The target is the predicted N-acetyltransferase YhbS from Halobacteriales: MTVRPATPDEHLSVMRIVNAAMLETDASEVKERIEEETVLVAEEENRILGTAVLDPRDSGTHIDAIAVLRARRGQGIGRELVETARERLGRLTAEFDPKVRPFYESLGFDIESVEDREERLLGTLEREH

The starting antibody Fv has heavy (HC) and light (LC) chains, each numbered sequentially, and residues given no chain label are the target's: VH: EVQLQQSGPVLVKPGASVKISCKASGYEFGLMQIHWVRQSNGKSLEWIGRIVDAWDSISYKHNFKDKASLTVDKSSSTAYMELHSLTSEDSAVYYCARQKLDYWGQGTTLTVSS VL: QAVVTQESALTTSPGETVTLTCRSSTGAVTRDNLANWVQEKPDHLFTGLIAGNINRFPGVPARFSGSLIGDKAALTITGAQTEDEAIYFCALYRFRYAVFGGGTKLTVL

Predicted structure:
Amino acid sequence: MTVRPATPDEHLSVMRIVNAAMLETDASEVKERIEEETVLVAEEENRILGTAVLDPRDSGTHIDAIAVLRARRGQGIGRELVETARERLGRLTAEFDPKVRPFYESLGFDIESVEDREERLLGTLEREH
Amino acid sequence: EVQLQQSGPVLVKPGASVKISCKASGYEFGLMQIHWVRQSNGKSLEWIGRIVDAWDSISYKHNFKDKASLTVDKSSSTAYMELHSLTSEDSAVYYCARQKLDYWGQGTTLTVSS
Amino acid sequence: QAVVTQESALTTSPGETVTLTCRSSTGAVTRDNLANWVQEKPDHLFTGLIAGNINRFPGVPARFSGSLIGDKAALTITGAQTEDEAIYFCALYRFRYAVFGGGTKLTVL
């Protein structure tokens, strides 16, 4: 399994995974981010198994979306996406619903409540070392 | 604040090579592209290429493929462009710009004169 | 190979609405092209205005808007101000390659 930036010809494959995960993501926005190399894919045997849509920010990289093929969930693909992003990009952030907290906790994110928003959590994962 | 600080002006003879630096500060260097652009006295901008540090990914405009070499020093958050086999036609102001062209360096004037 | 064409010069007055355009020699500018708009003020001061055809950068005045109109990318200044006198470049970015237009000199009298 290899984690790498998506290429422009992979736009439809990325959108299939994102749409199947019921994520709210505009197709032309994803095309733009693929062009900018801010979309990661996890690939095995020329098949895309998962994707992470990233937003570079001045203080680090935010994970806007992360999705894995339903049939391949629970096999460490999401972990590989995040760990590769951390290794290459350093500090990561994510905002998410409490129901996905265990995923981010297992990766070592420091998690806190978003002020006055009970349904949202903010996770931070510092640069390795 | 985000800054791109370029190396100073350069005067060289035809046939020489030059290396222009672009030091980034105020943001996390690595995921964001650094673009290189030149402006000739006719006010036109020419895109030369771009580099993404995180993935060692480089693209060049076709006519600059053998003229320019883009590199990055990750430890100093500095992008470099080396220009080869310079001629008077390469005299211009050279800029680095961040992804989406939001922040630009101050420019580096290159004069190639015999 | 692509040539990106902009108006060479436009003149407007304070308070007027002006639209600058950006076209490609290879066909219509669509949502698959990423038009970026950049302002050059005196002494080579370059500032990004718009990315991805429509997305205004933080701090850019709301009078600047980006759009696709017909076959072209467009930058519209609604209620131009004297400080908007500058040169405006578009760049079309696709397949990790960019091409700049020739720039439009906007005069505000």

All structures and binding effects here are computed, and only experiments could confirm them.

Problem: In CDR-H1, HC Y27 rests against the target's D58, with which HC R98 in CDR-H3 forms a salt bridge. What does HC Y27W+R98K do?

Solution: Computed binding goes down. Neither new residue holds a contact, and HC M32 leaves P56 and R57. Keeping a ring and a positive charge is apparently not enough to grip this loop.

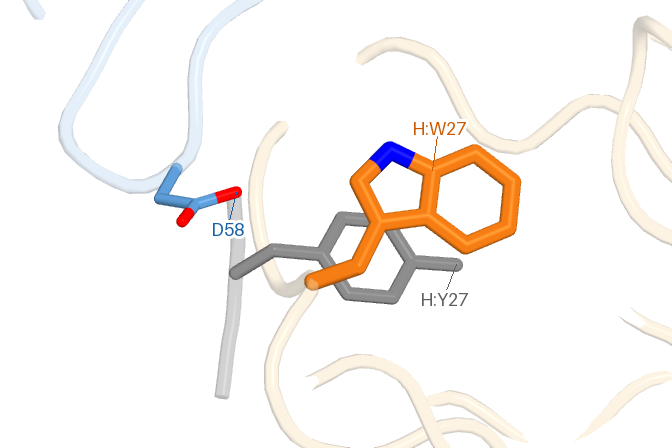
HC Y27W near D58, with the old side chain gray, the new one orange and target residues blue. Throughout, dashed lines are the polar contacts of just the one model drawn; the text counts only contacts that most of the models share.

Problem: LC R31 in CDR-L1 pairs with D26 and hydrogen-bonds to S28, while LC G52 in CDR-L2 grazes E32. How does LC R31A+G52R fare?

Solution: Predicted binding is unchanged. The alanine loses its partners and the new arginine bridges to E32 as HC K100 lets go of it, so gains and losses may cancel.

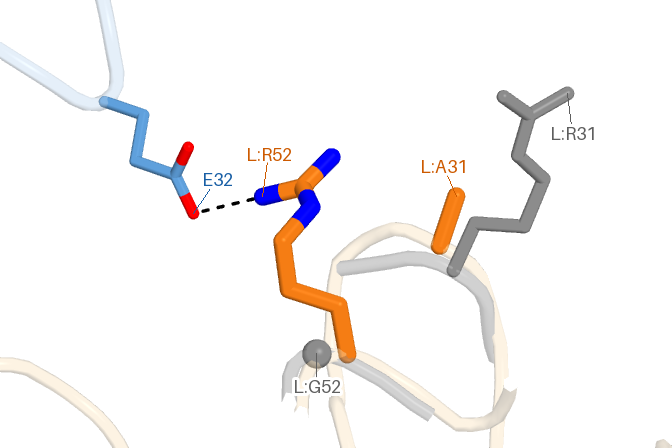
LC R31A+G52R near E32, with the old binder overlaid on the new pose.

Problem: HC E28 bonds backbone to backbone with D58, touches S59 and pairs with R127. In CDR-L3, the LC F95 backbone bonds to E35. What follows from HC E28Y+LC F95Y?

Solution: Predicted affinity is higher, and this mutant becomes the baseline. Both backbone bonds survive. HC Y28 lies against S59, G60 and R91, and LC Y95 against P8, E35 and E37. Broader packing at either site could help, as could removing a negative charge near an acidic surface.

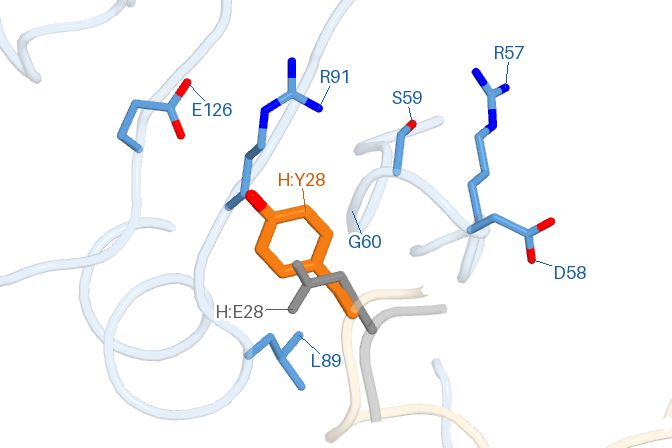
HC E28Y beside D58, S59, G60 and R91.

Problem: LC R31 now just hydrogen-bonds to S28, and LC L34 contacts the helical glutamates E32, E35 and E36. Does LC R31E+L34F matter?

Solution: The mutant ranks level with the baseline. LC E31 makes no lasting contact, while LC F34 trades E36 for K31. The S28 bond looks dispensable.

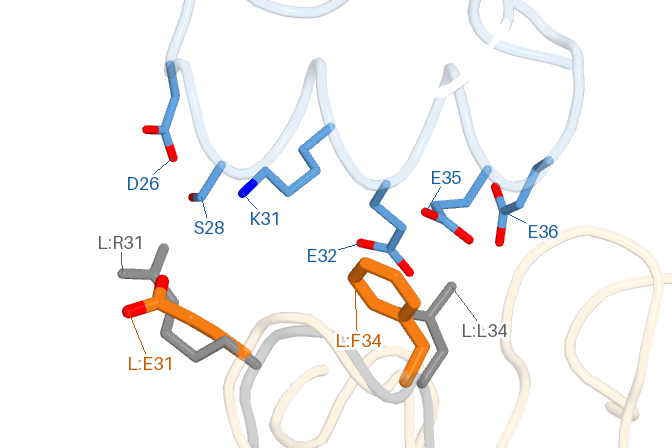
LC R31E+L34F facing S28, K31, E32, E35 and E36.

Problem: HC Y28 covers S59, G60 and R91 and bonds to the D58 backbone. What happens with HC Y28G?

Solution: Computed binding holds steady. The packing disappears, but glycine makes a backbone bond to R57, suggesting that the main chain matters more here than the ring.

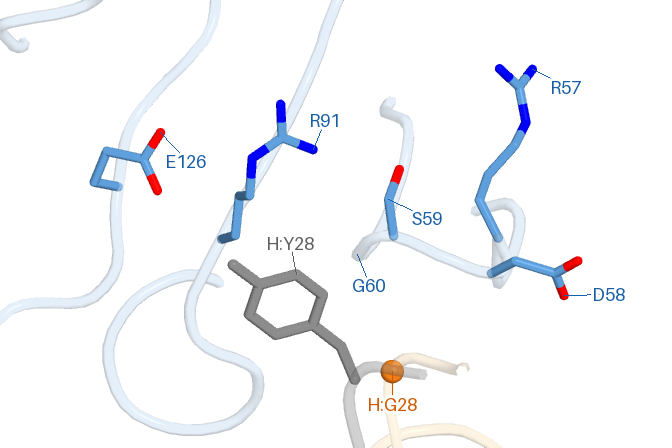
HC Y28G alongside R57, D58, S59 and R91.

Problem: HC L31 nestles among T38, L54, P56 and L89, and HC R98 pairs with D58. Where does HC L31Y+R98S rank?

Solution: It ranks lower. The tyrosine bonds to the E36 backbone but loses L54. Serine has no partner, and HC Y27 and Y28 also release D58. Either the weakened hold on D58 or a bulky ring in the leucine's pocket could be responsible.

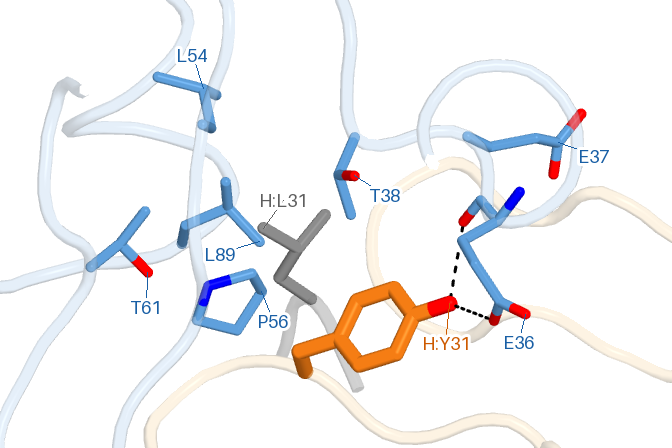
HC L31Y among E36, T38, L54, P56 and L89.

Problem: LC R96 forms a salt bridge with E37. What is the effect of LC R96K?

Solution: Predicted affinity is about the same. Lysine only brushes E35 and E37, so a positive charge nearby may suffice.

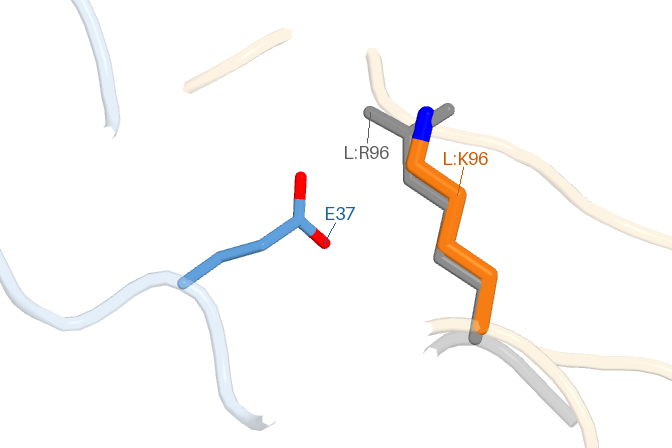
LC R96K next to E37.

Problem: HC R50 in CDR-H2 also bridges to E37, while LC Y95 touches P8, E35 and E37. What comes of HC R50Y+LC Y95F?

Solution: Predicted binding is reduced. HC Y50 offers E37 only a neutral hydrogen bond, whereas LC F95 keeps its contacts and adds T7. The lost salt bridge is the likelier cause, though the missing LC hydroxyl may contribute.

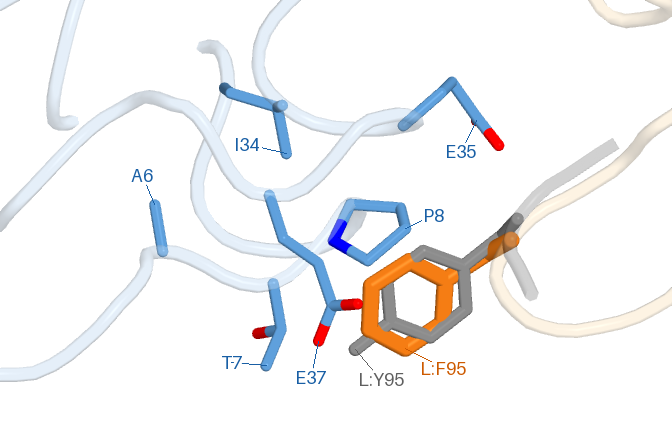
LC Y95F beside T7, P8, E35 and E37.

Problem: HC L31 occupies its largely nonpolar pocket, and LC R94 barely reaches E35. How does HC L31R+LC R94V compare?

Solution: Computed binding goes down sharply. The arginine abandons T38 and L54 and bonds to the R57 and D58 backbone, HC Y28 loses its usual packing, and the valine has no steady contact. A charged side chain probably suits the pocket poorly, although losing LC R94 could also hurt.

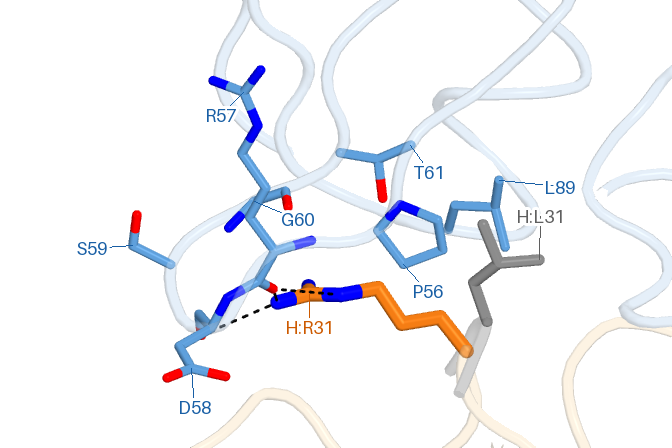
HC L31R near P56, R57, D58 and L89.

Problem: HC W55 in CDR-H2 sits on P5, L40 and R88, and HC K100 in CDR-H3 leans on E36. What about HC W55F+K100R?

Solution: Predicted binding is improved, giving a new baseline. Phenylalanine keeps the tryptophan's contacts and adds T84. Arginine forms a salt bridge with E36, despite approaching the positive R33. A snugger ring, the new bridge or both may explain the gain.

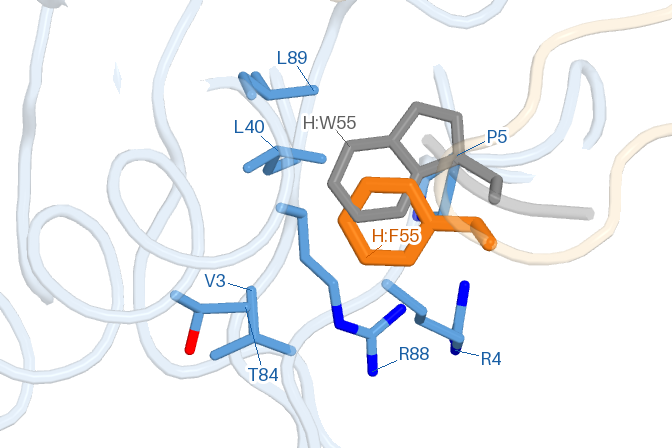
HC W55F against P5, L40, T84 and R88.

Problem: HC L31 contacts T38, L54, P56 and L89, while LC Y93 skims E35 and E36. What does HC L31T+LC Y93W bring?

Solution: Predicted affinity is much lower. Threonine retains only L89, probably being too short and polar for the pocket. The tryptophan finds no partner and may disturb neighboring LC Y95, which loses its E35 backbone bond and its contact with E37.

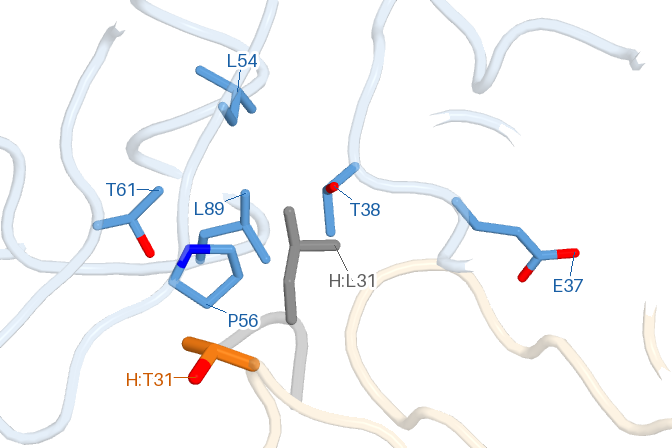
HC L31T among T38, L54, P56 and L89.

Problem: HC G26 lies just within reach of D58, and LC L34 rests on E32 and E36. How does HC G26L+LC L34N do?

Solution: This mutant ranks lower. The leucine gains nothing, HC Y28 loses its D58 backbone bond, and the asparagine keeps only E32. Replacing glycine may distort CDR-H1, or the thinner LC packing may be costly.

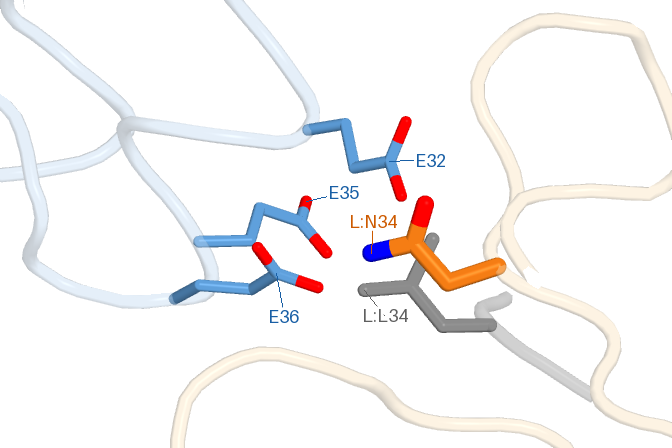
LC L34N facing E32, E35 and E36.

Problem: LC D32 makes a salt bridge with K31. Does LC D32N change anything?

Solution: Predicted binding is essentially unchanged. Asparagine hydrogen-bonds to the same lysine, so the charge seems optional.

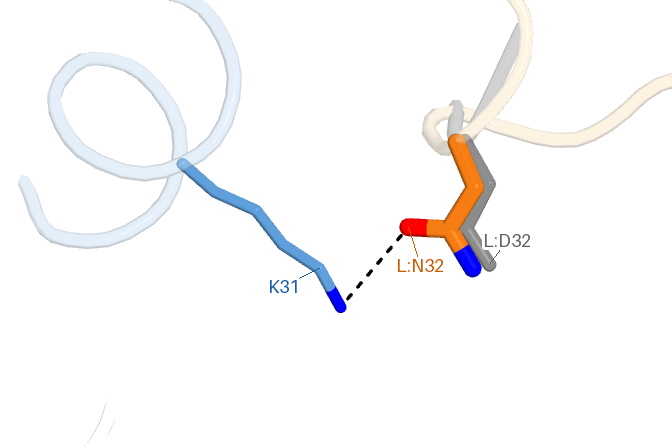
LC D32N beside K31.

Problem: HC Y28 still bonds to the D58 backbone and covers S59, G60 and R91. What results from HC Y28I?

Solution: The mutant ranks with the baseline. Isoleucine keeps the backbone bond and S59 alone. As with glycine, the ring's extra packing appears unnecessary.

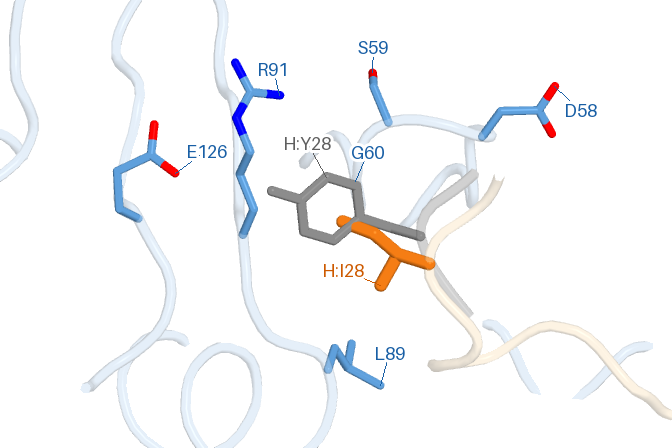
HC Y28I near D58, S59, G60 and R91.

Problem: HC V52 in CDR-H2 has no steady contact with the target. What does HC V52L do?

Solution: Computed binding goes up, and the mutation joins the baseline. Leucine reaches E37, probably filling a gap beside this glutamate without displacing its charged partners.

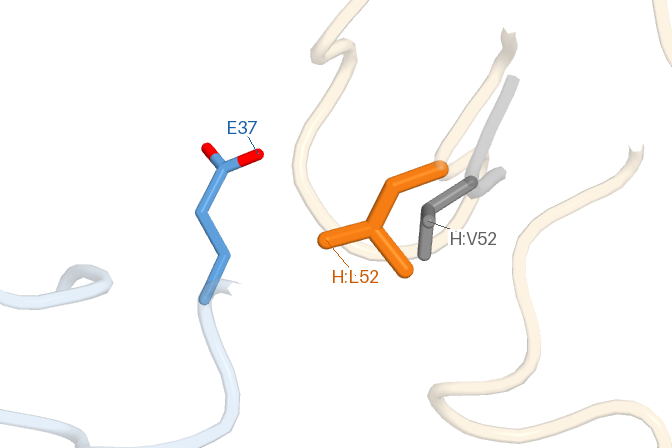
HC V52L next to E37.

Problem: HC F55 packs against R4, P5, L40 and R88, and LC Y95 against P8, E35 and E37. How does HC F55M+LC Y95R turn out?

Solution: Predicted affinity is lower, so the baseline stays. Methionine gains L89 but loses R4 and R88. Arginine bridges to D9 and keeps the E35 backbone bond, but no longer packs on E35 or E37. One or both sites likely prefer a flat ring.

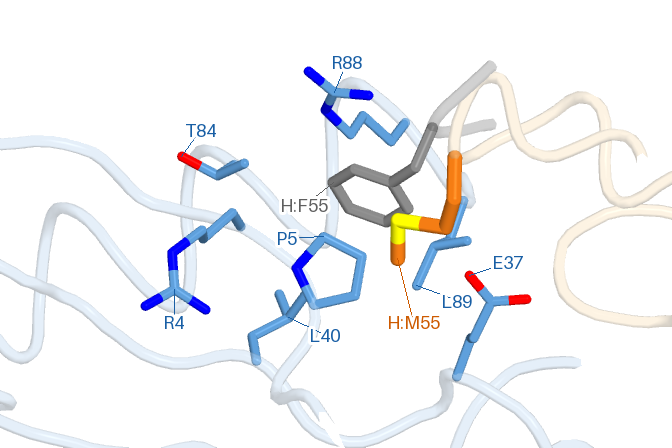
HC F55M among R4, P5, L40, R88 and L89.

The best design combines HC E28Y+V52L+W55F+K100R with LC F95Y, and its predicted binding is far better than the start's: VH: EVQLQQSGPVLVKPGASVKISCKASGYYFGLMQIHWVRQSNGKSLEWIGRILDAFDSISYKHNFKDKASLTVDKSSSTAYMELHSLTSEDSAVYYCARQRLDYWGQGTTLTVSS VL: QAVVTQESALTTSPGETVTLTCRSSTGAVTRDNLANWVQEKPDHLFTGLIAGNINRFPGVPARFSGSLIGDKAALTITGAQTEDEAIYFCALYRYRYAVFGGGTKLTVL

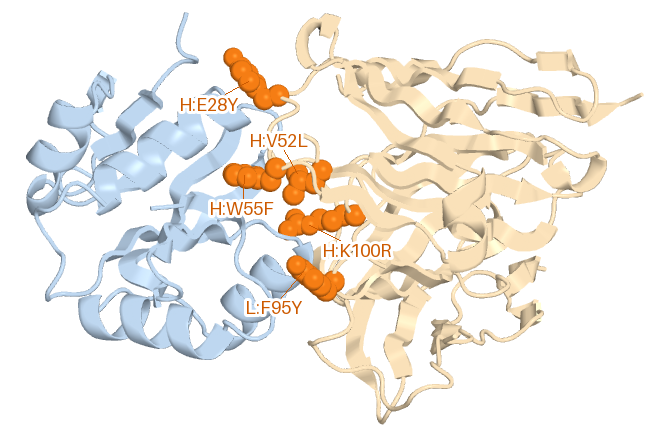
The final complex, with the target pale blue, the binder pale orange and side chains that differ from the start as orange spheres.

The predictions favor a binder that meets this target's acidic residues with arginine: HC R50 at E37, HC R98 at D58 and HC R100 at E36. They also favor leucine at HC 31 against T38, L54 and L89, leucine at HC 52 against E37, and aromatic rings at HC 55 over P5, L40 and R88 and at LC 95 over P8, E35 and E37. Of these, only HC V52L is tested alone, so the other preferences are inferred from paired mutations.

HC 28 seems to need a backbone bond more than a particular side chain, while LC 31 tolerates varied replacements, LC 32 accepts asparagine and LC 96 accepts lysine. The predictions argue against placing polar, charged or bulky residues at HC 31, giving up the arginines at HC 50 and 98, or reshaping CDR-H1 so that it loses hold of the D58 loop.